The starting design was an 81-residue minibinder against the C2 tensin-type domain of human cyclin-G-associated kinase.

Target: SKPILVRAVVMTPVPLFSKQRSGCRPFCEVYVGDERVASTSQEYDKMRDFKIEDGKAVIPLGVTVQGDVLIVIYHARSTLGGRLQAKMASMKMFQIQFHTGFVPRNATTVKFAKYDLDACDIQEKYPDLFQVNLEVEVE

Starting design: MIELRGPGGVRIEVDNPDDDRPGIVRVRPPDSDEPQEFETSLKPRILILPDKIYIQLSILRVLNIRKVDGRWKVSLIEVEV

In silico complex, binder last:
């Protein structure tokens, strides 16, 4: 199979993981096999906070993967009892998996519908038409 | 018809397409009473890994069968070109 550049994780509409159910502050980790090959986790204030009015939440990436790929998507929360810059709590929203051997050369997007995600027990946090699109470039 | 065994006792049945009808893939996880059925437009390509299964149903549609929190789940991955 050919390597695949994952350019972004796009969540449409914005998942509602904040306490006020207004949006989320997302980051992700990317695994190939058992190895973590990318993380977009940063200091809390440097990760973008998306509101439902934004229409979509986008995690930019620039990671090339090959083989069995797992992407775990988290919502970041600030920790009240510790140093703000030194510690951050997170909550897993969902994860997705694909294998690059099934992605054709001219592919632009890999799509996962709400009910195909590994987080189906949080129905209130996902609007009914929720989907995840991986923007990709083969090679 | 072809029958395959996957990890954890998952069973896969494949009834390939012919000129008159699409094929069918039936996924039977050990923790489910009824199989899930999916149409295929080609002879499916199947990759069995130690902990999951990928099944190509068409050029742009792929199943991922894996265990999540102790339960077998089936997801449909769609590719756009």

All structures and changes in binding were computed, not measured.

The binder's last strand paired with a target strand, through backbone hydrogen bonds from E78 and E80 to target K111, T108 and T109. Binder R45, L47, Y54, Q56 and V62 gathered around target F102, while I77 rested against target F98 and F112. Binder K52 and R66 formed salt bridges with target D68 and D118, respectively. Each step below mutated the working design, the best variant up to that point, and was compared with it.

## Step 1: R45V/N64H/V79T

R45V/N64H/V79T gave a large loss in predicted affinity and was dropped. Binder R45 had hydrogen-bonded to the target G101 backbone and lain against F102, N64 had grazed target Q97, and V79 had met target P104 and A107. Valine cannot make arginine's side-chain hydrogen bond, and threonine adds polarity at a nonpolar contact. Either may have mattered, but the variant could not be placed reliably.

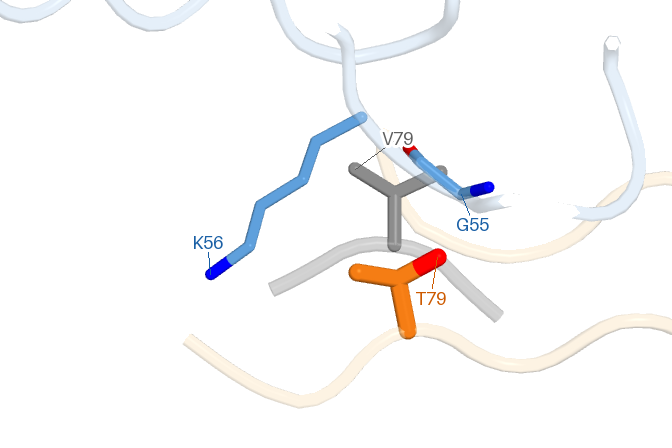
V79T near target G55 and K56, with the previous binder overlaid on the new pose (old side chain gray, new orange, target residues blue). Throughout, dashed lines are the polar contacts of just the one model drawn; the text follows the consensus of the predictions, so the two can differ.

## Step 2: K52R/L60S/V62Y

K52R/L60S/V62Y weakened predicted affinity and was not kept. R52 retained the hydrogen bond to target Q97 but lost the salt bridge with D68, so conserving the charge did not conserve the pairing. S60 gave up a marginal contact with target P104, and Y62 still met target F102. Elsewhere, binder I59 and N64 gained contacts while R45 and L49 lost packing, leaving no single clear cause.

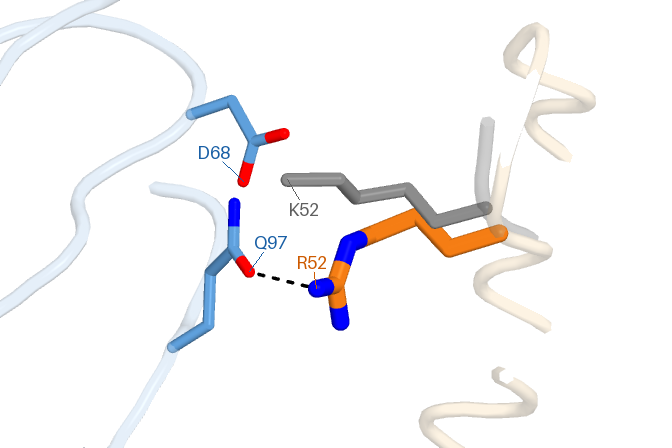
K52R with target D68 and Q97.

## Step 3: Q56F

Q56F was predicted to make a far worse binder and was discarded. Q56 had lain against target F102, and the variant had no dependable pose. Although two aromatic rings can pack well, this already surrounded site may have lacked room for another.

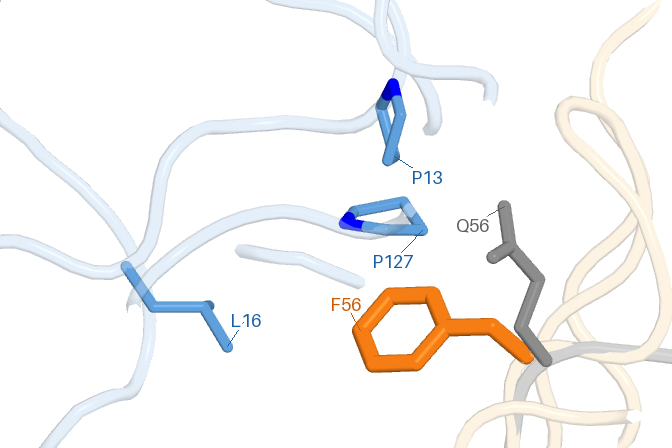
Q56F near target P13, L16 and P127, with the previous binder overlaid on the new pose.

## Step 4: L60M/R66H/K73L

L60M/R66H/K73L was a large predicted regression from the working design, which stood. Binder L60 had only brushed target P104, but R66 had paired with target D118 and K73 had hydrogen-bonded to the target L117 backbone. Removing both positive charges beside an acidic loop may have been costly, though the new pose was too uncertain to tell.

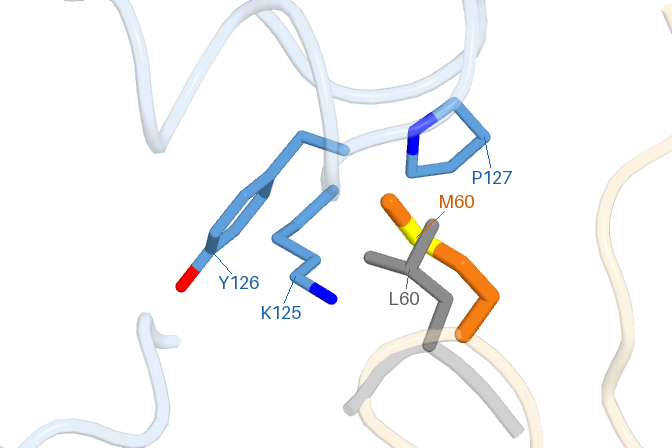
L60M near target K125, Y126 and P127, with the previous binder overlaid on the new pose.

## Step 5: K52G/R66H/V68N

Predicted binding under K52G/R66H/V68N was improved, and the variant became the working design. G52 lost the lysine's contacts with target D68 and Q97. H66 traded the salt bridge with target D118 for packing and a hydrogen bond at Q97. Binder N68 stayed against target D118 and added hydrogen bonds to it and Q95. The new polar contacts may have outweighed the lost salt bridges, but no mutation could be credited alone.

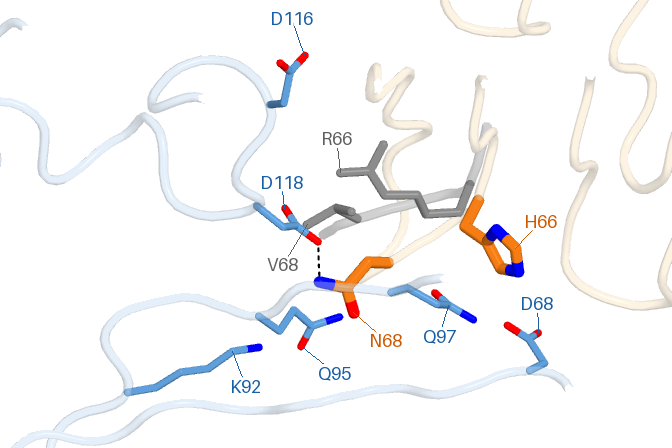
R66H and V68N with target D68, K92, Q95, Q97, D116 and D118.

## Step 6: H66Y

H66Y gave parity in predicted affinity, and histidine stayed. The tyrosine touched and hydrogen-bonded to target D118 instead of Q97, while contacts shifted at binder S75 and E80. One polar ring contact apparently replaced another of similar value.

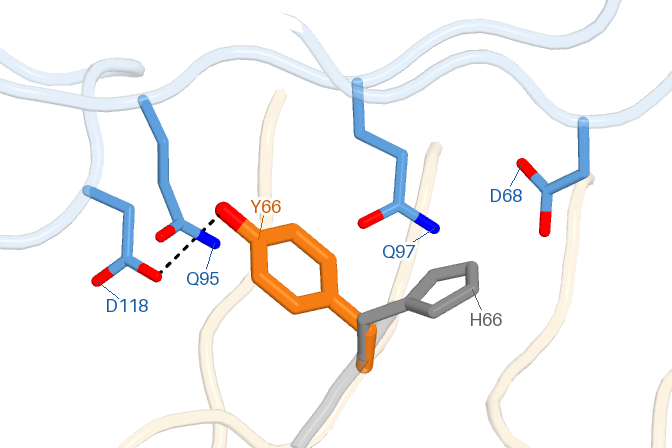
H66Y with target D68, Q95, Q97 and D118.

## Step 7: R45Y/K73N/V81T

R45Y/K73N/V81T sharply weakened predicted affinity and was set aside. Binder R45 had hydrogen-bonded to the target backbone at G101, and K73 at Y115 and L117, while V81 had touched target N106. Long, flexible donors suit backbone carbonyls, and the replacements may not have reached them. No reliable pose was available to confirm this.

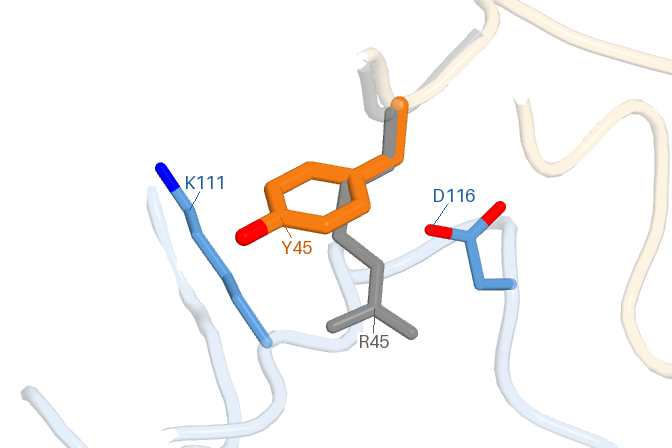
R45Y near target K111 and D116, with the previous binder overlaid on the new pose.

## Step 8: N68V/E78R/V79I

N68V/E78R/V79I was predicted to make a better binder and was carried forward. Binder V68 lay against target Q95 and D118 without the asparagine's hydrogen bonds. R78 kept the backbone pairing with target K111 but moved its salt bridge from K111 to D116. I79 held target P104 and lost A107. Arginine plausibly suited the nearby acid and isoleucine the proline ring, though this step did not separate their effects.

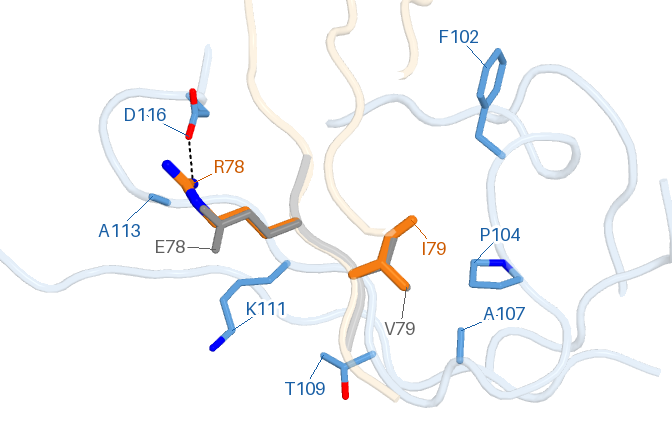
E78R and V79I with target F102, P104, A107, T109, K111, A113 and D116.

## Step 9: I79V

I79V was a predicted regression from the working design, so isoleucine remained. Both residues met target P104, and the only contact lost was the hydrogen bond from binder K73 to the target Y115 backbone. The extra carbon seemed useful in this background, but the local contacts did not show why.

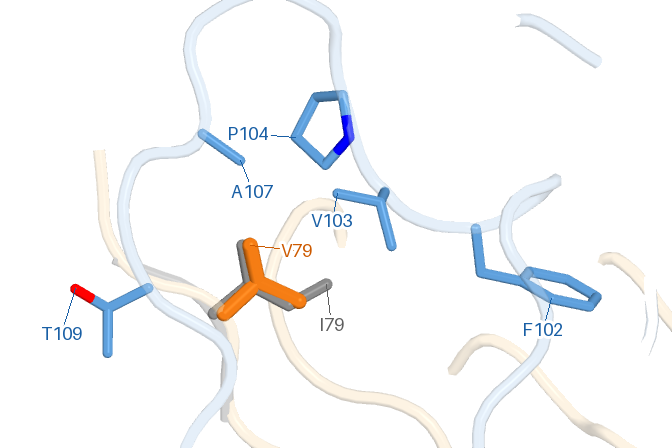
I79V with target F102, V103, P104, A107 and T109.

## Step 10: L49R/S75R/E80T

Predicted binding under L49R/S75R/E80T was severely impaired, and the variant was dropped. Binder L49 had touched target D68, S75 had hydrogen-bonded to the target D116 backbone, and E80 had combined strand pairing with a salt bridge to target K111. Arginines beside aspartates might look attractive, but their bulk or the loss of the glutamate may have prevailed. No trustworthy pose emerged.

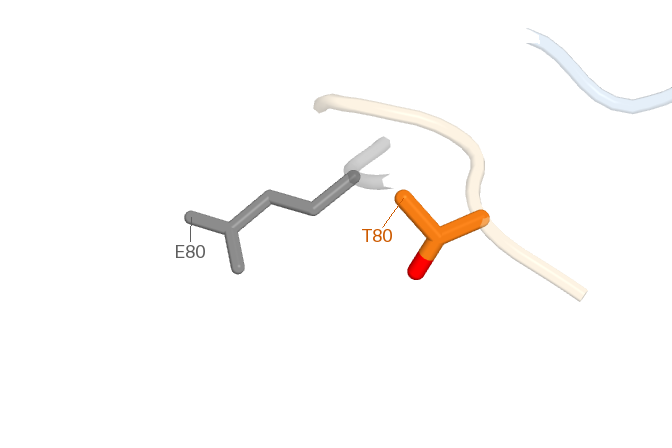
E80T, with the previous binder overlaid on the new pose and no target residue close enough to draw.

## Step 11: V62W/N64L/V81E

V62W/N64L/V81E gave a large loss in predicted affinity and was not kept. Binder V62 and V81 had met target F102 and N106, respectively, and N64 had hydrogen-bonded to the target Q97 backbone. Leucine's side chain cannot make that bond, and tryptophan may have crowded F102, but the uncertain placement left the cause open.

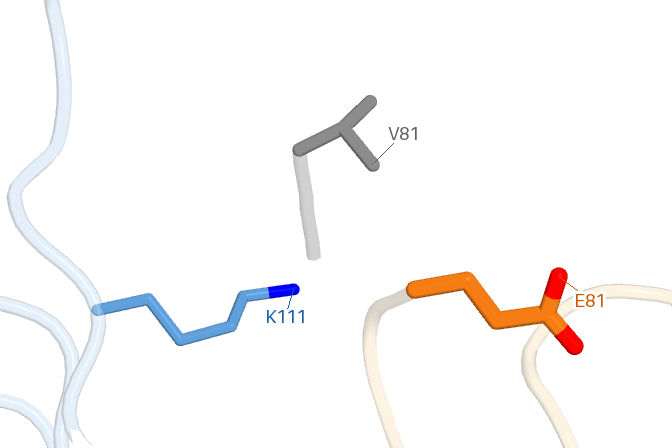
V81E near target K111, with the previous binder overlaid on the new pose.

## Step 12: G52K

G52K slightly improved predicted affinity and entered the working design. Where glycine had made no lasting contact, the lysine regained its packing and salt bridge with target D68 and its hydrogen bond to Q97. Binder H66 shifted its hydrogen bond from target Q97 to D118, and I59 met target P104. This suggested that step 5 had gained despite the glycine.

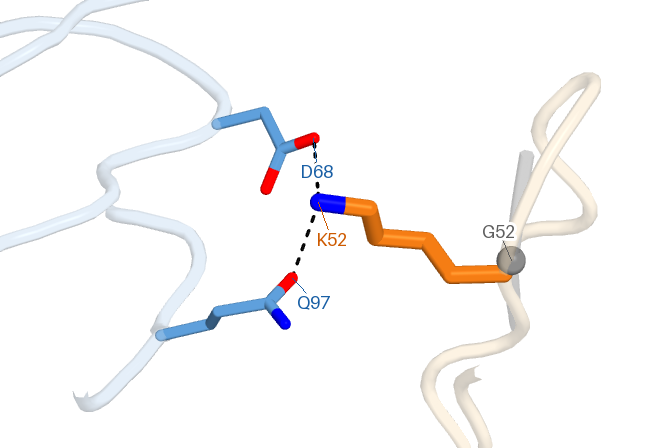
G52K with target D68 and Q97.

## Step 13: Q56F/L76R/I77V

Q56F/L76R/I77V was predicted to make a far worse binder and was discarded. It had no credible pose. Q56F, beside target F102, had been damaging alone and may have sufficed here. Binder L76 had bonded to target D116 through its backbone and I77 had packed against target F98 and F112, but the cost of changing them could not be separated.

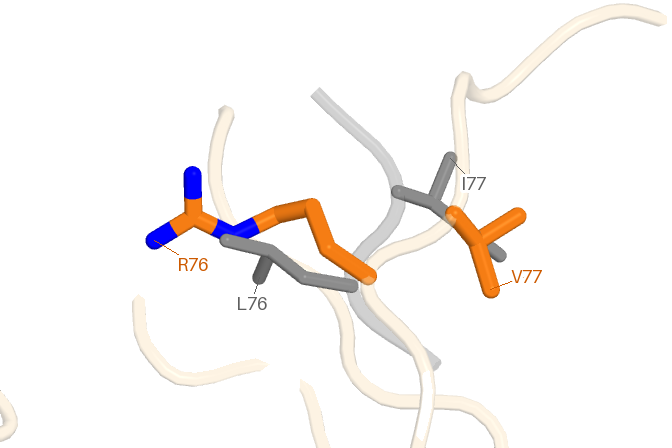
I77V and L76R, with the previous binder overlaid on the new pose and no target residue close enough to draw.

## Step 14: L76A

L76A brought essentially no predicted change from the working design, which kept leucine. The backbone hydrogen bond to target D116 survived, consistent with a minor role for this side chain. Binder I59 left target P104 and R78 lost its salt bridge with target D116, at no evident cost.

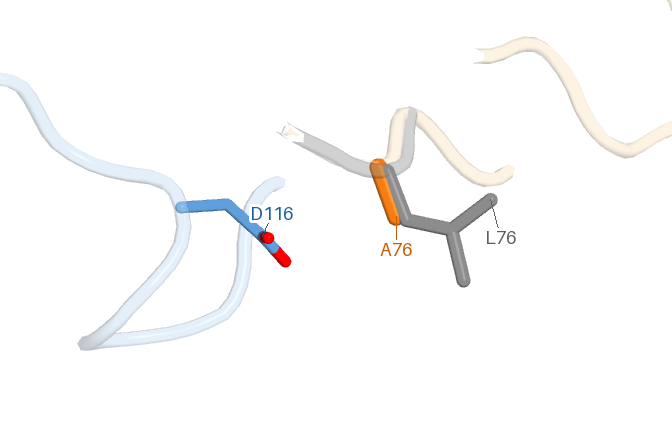
L76A with target D116.

## Step 15: I79V

I79V, now with binder K52 restored, gave parity in predicted affinity and was not adopted. Valine still met target P104, although binder I59 no longer did, and R78 left target D116 to lie against the like-charged K111. Taken with step 9, this suggested that isoleucine's advantage depended on the rest of the design.

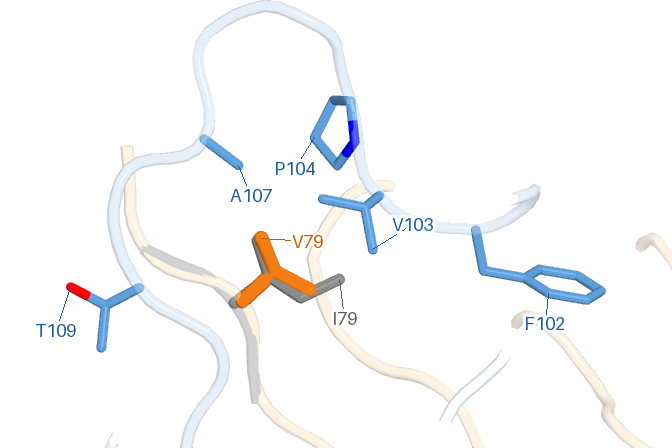
I79V with target F102, V103, P104, A107 and T109.

## Step 16: Y54V/L60M/K73V

Y54V/L60M/K73V greatly weakened predicted affinity and was dropped. Binder L60 was peripheral, but Y54 had contacted target D68, F98, H99 and F102, hydrogen-bonding to D68 and the F98 backbone. K73 had engaged target Y115 through D118 with hydrogen bonds, packing and a salt bridge. Short, nonpolar valines probably could replace neither network, though the new contacts could not be read reliably.

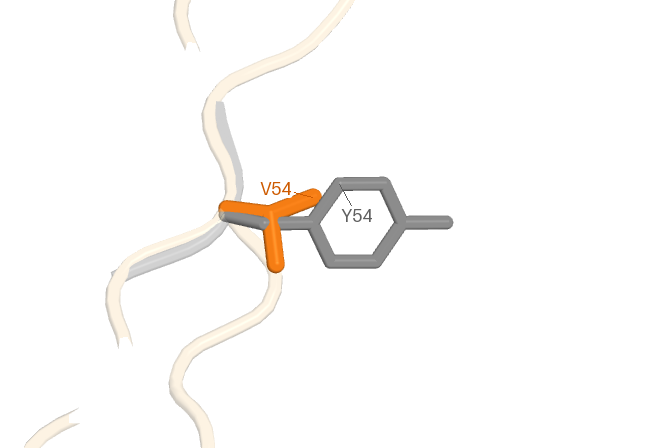
Y54V, with the previous binder overlaid on the new pose and no target residue close enough to draw.

## The final design and the target's preferences

The best design was that of step 12, which differed from the start by R66H/E78R/V79I. It was predicted to bind far better than the start, with a confidently modelled interface.

Final design: MIELRGPGGVRIEVDNPDDDRPGIVRVRPPDSDEPQEFETSLKPRILILPDKIYIQLSILRVLNIHKVDGRWKVSLIRIEV

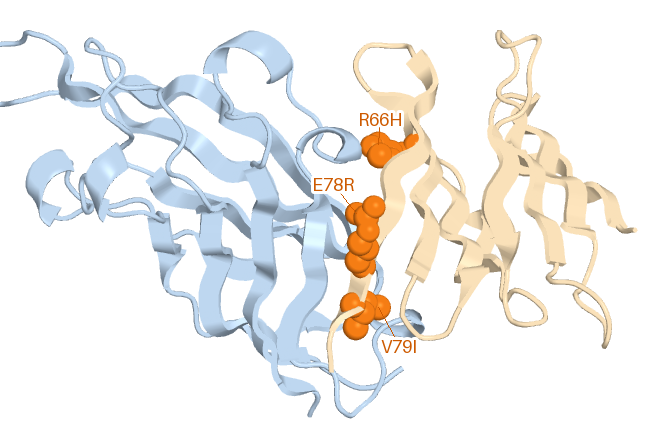
The final complex, with the target pale blue, the binder pale orange and side chains that differ from the start as orange spheres.

The predictions favored a binder that paired its backbone at positions 78 and 80 with target T108, T109 and K111, and covered the adjacent nonpolar surface. That meant isoleucine at 77 against target F98 and F112, a branched aliphatic residue, preferably isoleucine, at 79 against target P104, and R45, L47, Y54, Q56 and V62 around target F102.

Around this core, they favored basic or hydrogen-bonding partners for the target's aspartates: binder K52 for D68, R78 for D116, and K73 with a polar ring at 66 for D118. The R78 salt bridge appeared dispensable, and binder position 76 tolerated alanine.

The clearest change to avoid was phenylalanine at binder position 56. The predictions also disfavored variants with large aromatics at 62, arginines at 49 and 75, or replacements of R45, Y54 or K73, although these were tested only alongside other mutations.